Scientist: The target is a 2,3-diphosphoglycerate-dependent phosphoglycerate mutase from Desulfobacterales, possibly one domain of it, and the design is an 82-residue minibinder.

Target sequence: MIRLGLIRHARTPWNLEKKIQGSTDIPLSPEGKREAARWGALLASEPFDVILSSPLTRAKETSRLISDQMGIPLFFDTDLREQDFGDWEGRRITDIRQKDPKAIEFQESRGWEFCPPGGESRTRVLERISKVFEKAAKTFENQYILVVTHQSIIKILIYDALKRTFDPDETPLLKDYFLHDLIWDGKIQIQRINRLRLK

Starting binder: ELKDLEKGLIWSLKEMKDAFKLYKQLKELGFESKLATKISDLIVANFSDESAKELYEYLKKNKDITYDEFKKYALKYMKPKR

What is the site like?

Colleague: It centers on a strand carrying the target's Leu74, Phe75 and Phe76, with Pro73 and Phe140 in nearby loops. Flanking helices supply Lys60, Arg64, Lys135 and Thr139. Every structure and binding effect here is computed, not measured.

Scientist: What does tyrosine in place of the binder's Met16 do?

Colleague: Met16, in the first helix, rests against the target's Phe75. Predicted affinity falls sharply. No reliable bound arrangement emerges, perhaps because a rigid ring cannot fit where flexible methionine does.

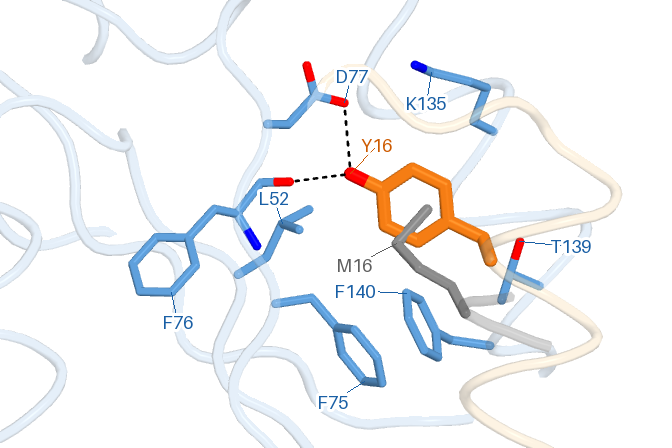
Tyrosine in place of Met16 near target Phe75 and Phe140, with the old side chain gray, the new one orange and target residues blue. In every panel, a dashed line is a polar contact in that particular model; the text follows the consensus of the predictions, so the two can differ.

Scientist: And valine in place of Tyr23?

Colleague: That tyrosine, further along the helix, lies against the target's Pro73. The variant is strongly disfavored by the calculation, and its placement is uncertain. Aromatic rings stack well on proline, and valine is probably too short to substitute.

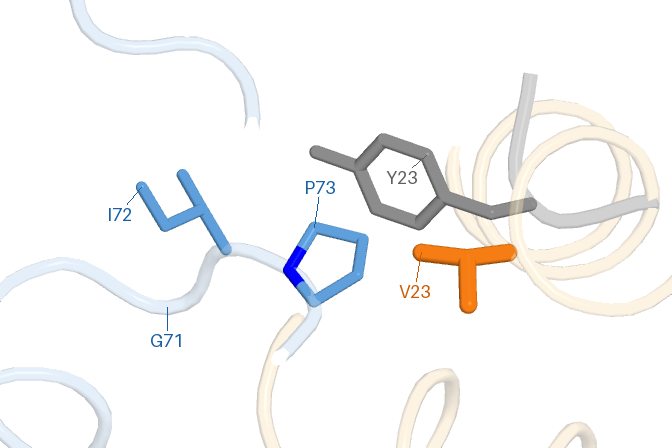
Valine in place of Tyr23, beside target Gly71, Ile72 and Pro73.

Scientist: In the second helix, what about leucine in place of Lys34?

Colleague: Lys34 hydrogen-bonds to the backbone of the target's Asp68 and touches its Gly71. Predicted affinity is essentially unchanged, so the substitution is not kept. Leucine retains the Gly71 contact without the hydrogen bond, suggesting that bond contributes little.

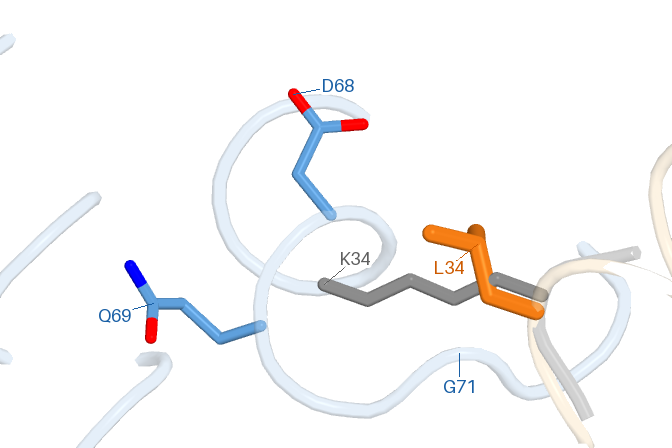
Leucine in place of Lys34, near target Asp68, Gln69 and Gly71.

Scientist: How does tryptophan in place of Ala19 fare?

Colleague: Ala19 faces the target's Phe75 from the first helix. Tryptophan is predicted to impair binding severely, with no dependable model of the complex. The helix likely approaches too closely here to accommodate so much bulk.

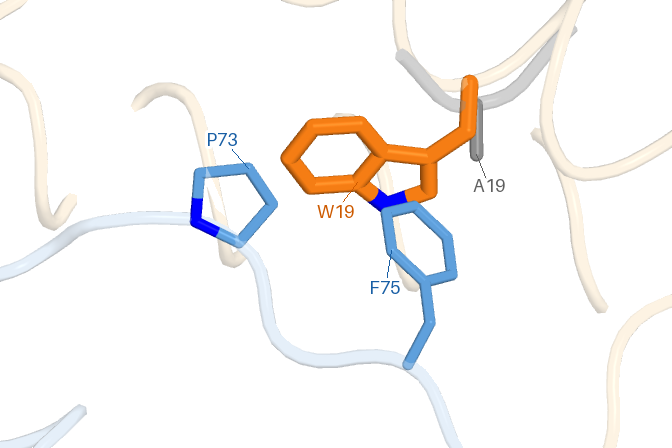
Tryptophan in place of Ala19, with target Pro73 and Phe75.

Scientist: What about arginine in place of Phe20?

Colleague: Phe20, in the same helix, sits among the target's Pro73, Phe140 and Gln143. The calculation heavily disfavors arginine and cannot place the binder with confidence. Burying a charge in this largely nonpolar patch is probably costly.

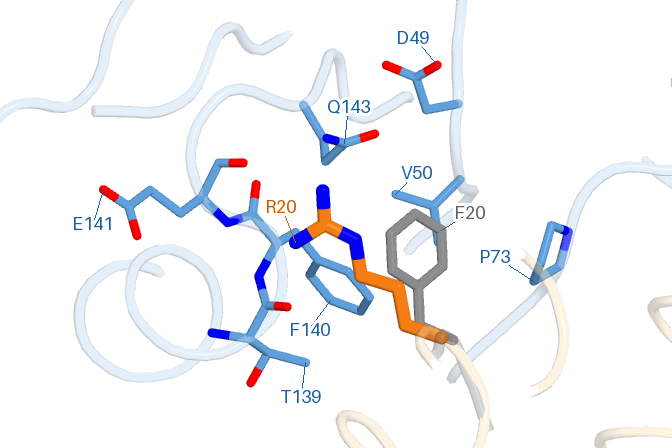
Arginine in place of Phe20, overlaid on the earlier design's pose near target Pro73, Phe140 and Gln143.

Scientist: Suppose there is glutamate in place of Met16.

Colleague: This again replaces the methionine lying on the target's Phe75, and predicted affinity falls steeply. No trustworthy complex results. A carboxylate would presumably give up water without finding a partner on that aromatic surface.

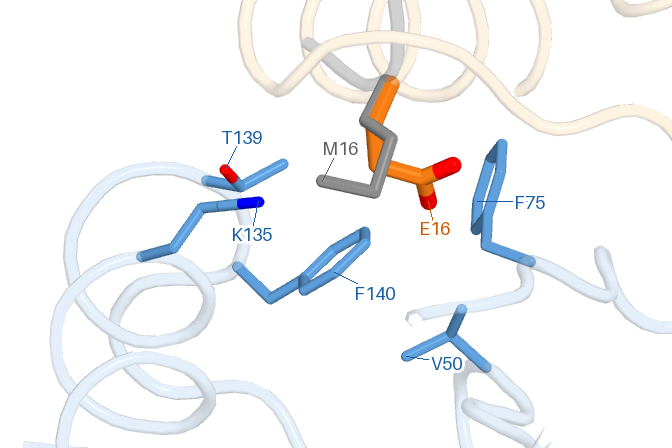
Glutamate in place of Met16, superimposed on the earlier design's pose beside target Phe75, Lys135 and Phe140.

Scientist: And valine in place of Phe20?

Colleague: Exchanging the ring that meets the target's Pro73, Phe140 and Gln143 is predicted to impair binding. Valine keeps Pro73 and Phe140 and adds Phe75, but misses Gln143. Elsewhere, binder Met16 reaches target Phe140 and binder Tyr23 reaches target Ile72, while binder Ile10 leaves target Pro55. A small hydrophobic residue seems better tolerated than arginine, yet probably underfills the space.

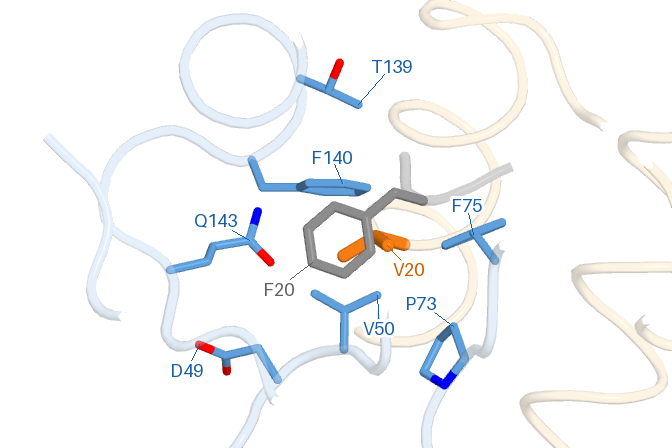
Valine in place of Phe20, among target Pro73, Phe75, Phe140 and Gln143.

Scientist: What happens with phenylalanine in place of Lys24?

Colleague: Lys24, in the first helix, only grazes the target's Gln143. Predicted affinity nevertheless falls a long way, and the binder has no well-defined position. So faint a contact doesn't explain the loss.

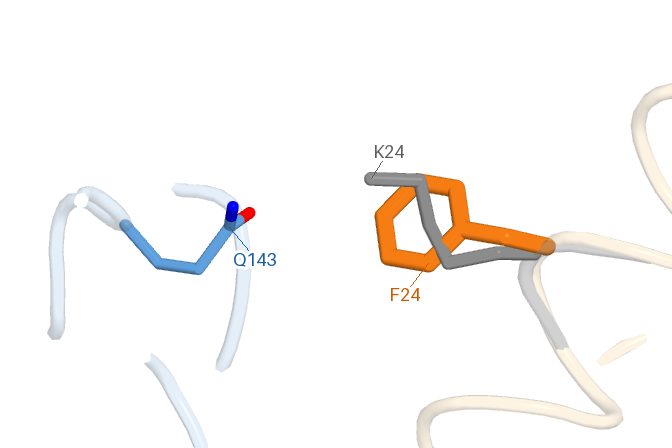
Phenylalanine in place of Lys24, laid over the earlier design's pose near target Gln143.

Scientist: And histidine in place of Leu9?

Colleague: Leu9, in the loop before the first helix, brushes the target's Phe76. Predicted affinity holds about level, and leucine stays. Histidine makes the same glancing contact, so this side chain probably matters little to the interface.

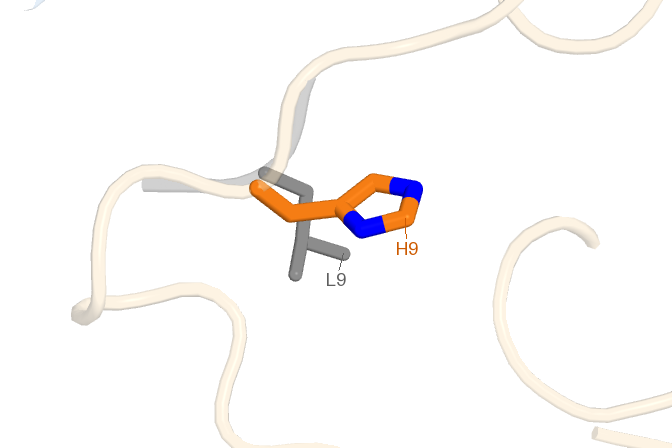
Histidine in place of Leu9, with no target residue close enough to draw.

Scientist: How about glutamate in place of Lys24?

Colleague: This reverses the charge of the residue skimming the target's Gln143. It is strongly disfavored by the calculation, which yields no convincing complex. The lysine's charge may matter at longer range or within the binder itself.

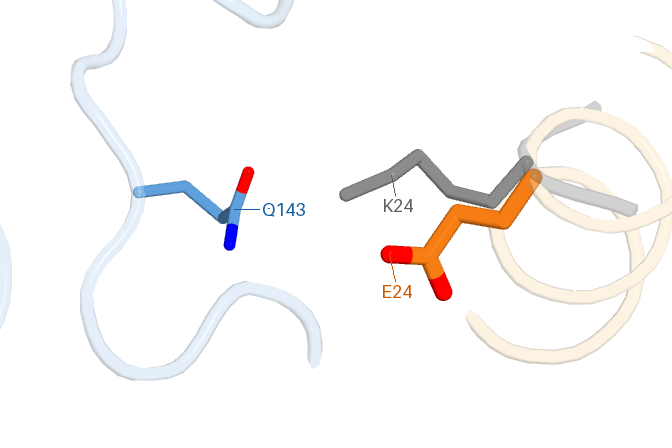
Glutamate in place of Lys24, overlaid on the earlier design's pose beside target Gln143.

Scientist: And serine in place of Lys24?

Colleague: The same light touch on the target's Gln143 is at stake. Predicted affinity falls, though less than with phenylalanine or glutamate. Serine makes no lasting target contact. All three substitutions remove a positive charge, a possible common cause that the contacts cannot confirm. The starting design remains the running best.

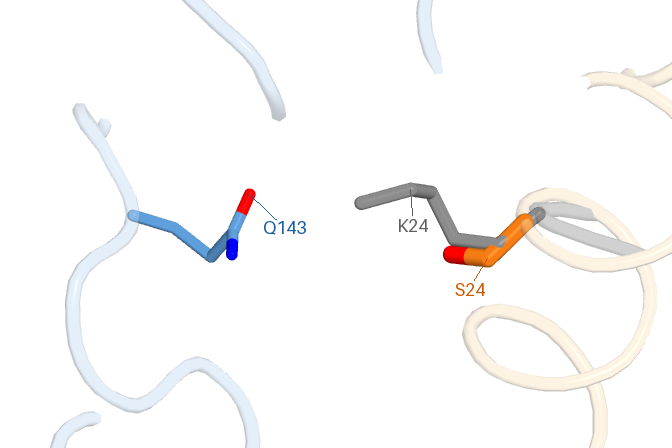
Serine in place of Lys24, near target Gln143.

Scientist: What does leucine in place of Met16 do?

Colleague: It replaces the methionine on the target's Phe75 with a hydrophobic residue of similar size. This is predicted to impair binding greatly, leaving the bound geometry unresolved. With tyrosine and glutamate also disfavored, the position seems to need methionine's unbranched, flexible shape as well as its nonpolar character.

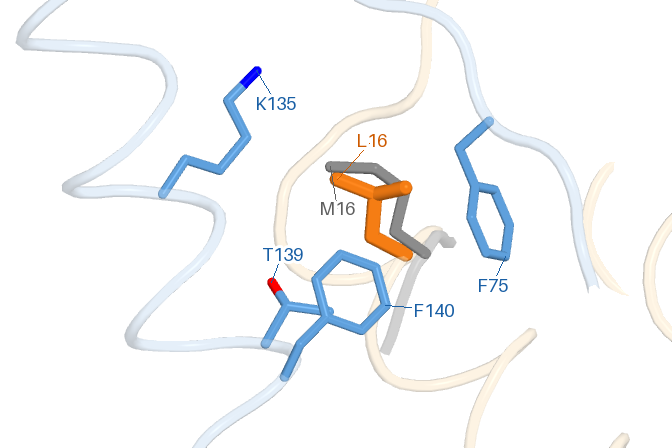
Leucine in place of Met16, with target Phe75, Lys135, Thr139 and Phe140.

Scientist: What about glutamine in place of Leu13?

Colleague: Leu13, in the first helix, leans on the target's Lys135. Predicted affinity rises, and this variant becomes the running best. Glutamine still lies against Lys135, and now hydrogen-bonds to that residue's backbone and to the target's Thr139. Its amide likely suits this polar edge, while its methylene groups preserve the packing.

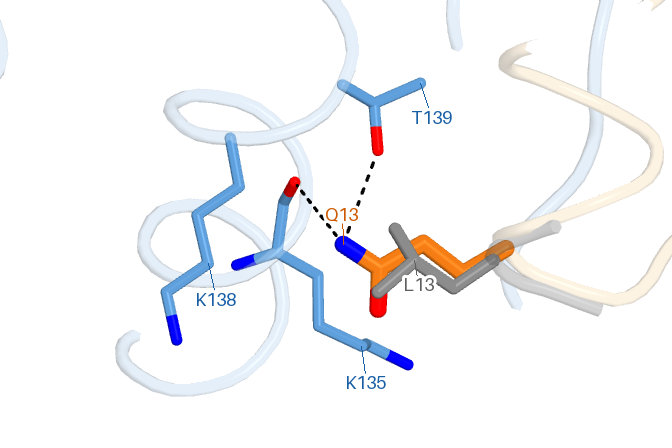
Glutamine in place of Leu13, beside target Lys135, Lys138 and Thr139.

Scientist: On that background, how does lysine in place of Leu5 fare?

Colleague: Leu5 is in the opening loop. Its backbone hydrogen-bonds to the target's Arg64 in the starting design, but it has no persistent contact in the running best. Lysine is favored by the calculation and is carried forward with Gln13. It hydrogen-bonds to the backbone of target Leu74, and binder Ile10 regains contact with target Thr78. Meanwhile, the bond from binder Glu6's backbone to target Arg64 disappears, as does Gln13's bond to the Lys135 backbone. Tethering the loop to the target's strand plausibly outweighs those losses.

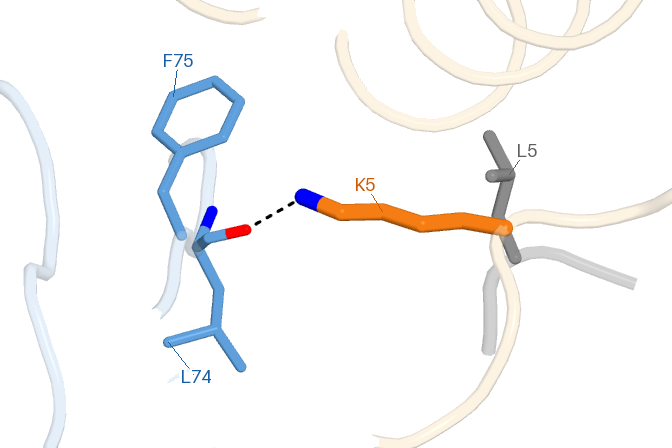
Lysine in place of Leu5, near target Leu74 and Phe75.

Scientist: And asparagine in place of Lys7?

Colleague: In the running best, this loop lysine only skims the target's Lys60 and Arg64. The substitution is predicted to improve binding and is kept. Asparagine hydrogen-bonds to the Lys60 backbone and settles against Arg64, while binder Ile10 picks up target Asp77. A short, neutral amide probably fits beside these positive residues better than another positive charge.

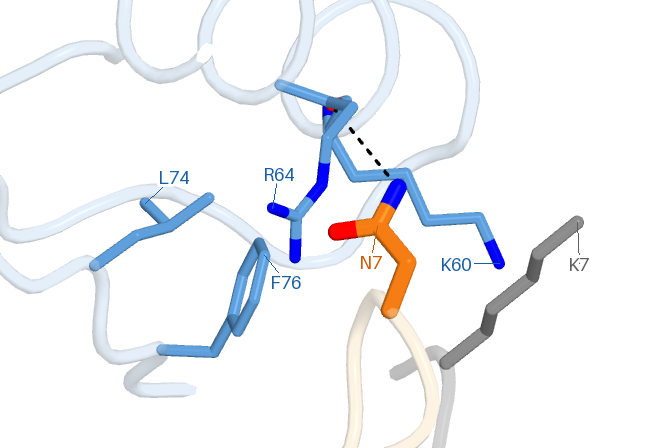
Asparagine in place of Lys7, with target Lys60, Arg64, Leu74 and Phe76.

Scientist: Which design comes out best overall?

Colleague: The one combining Lys5, Asn7 and Gln13. Its predicted affinity is far above the starting design's, and its interface is modelled with confidence.

Final binder: ELKDKENGLIWSQKEMKDAFKLYKQLKELGFESKLATKISDLIVANFSDESAKELYEYLKKNKDITYDEFKKYALKYMKPKR

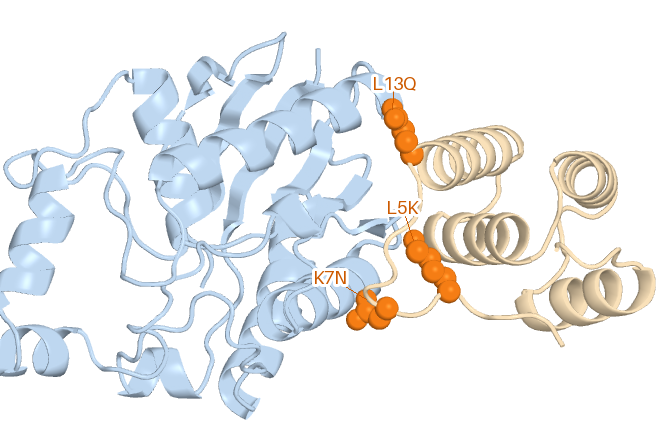
The whole final complex, with the target pale blue, the binder pale orange and the side chains that differ from the start as orange spheres.

Scientist: So what does this target want from a binder?

Colleague: The predictions favor a closely fitted nonpolar center. On the binder, that means flexible Met16 against the target's Phe75 and Phe140, small Ala19 against Phe75, and aromatic Tyr23 on Pro73. Binder Phe20 supplies a full ring among the target's Asp49, Val50, Pro73, Phe140 and Gln143. The binder's Ile10 and Trp11 add packing, and its Thr37 bonds to the target's Gly71 backbone, though no variant tests those three.

Around that center, the predictions favor polar side chains that can hydrogen-bond: Lys5 and Asn7 to the target's backbone at Leu74 and Lys60, and Gln13 to its Thr139. Binder positions 9 and 34 each tolerate the one alternative tried. The calculation argues against bulk at 19, charge at 16 or 20, and shrinking the rings at 20 or 23. It also disfavors even leucine at 16, and all the tested replacements of Lys24, however slight its contact looks.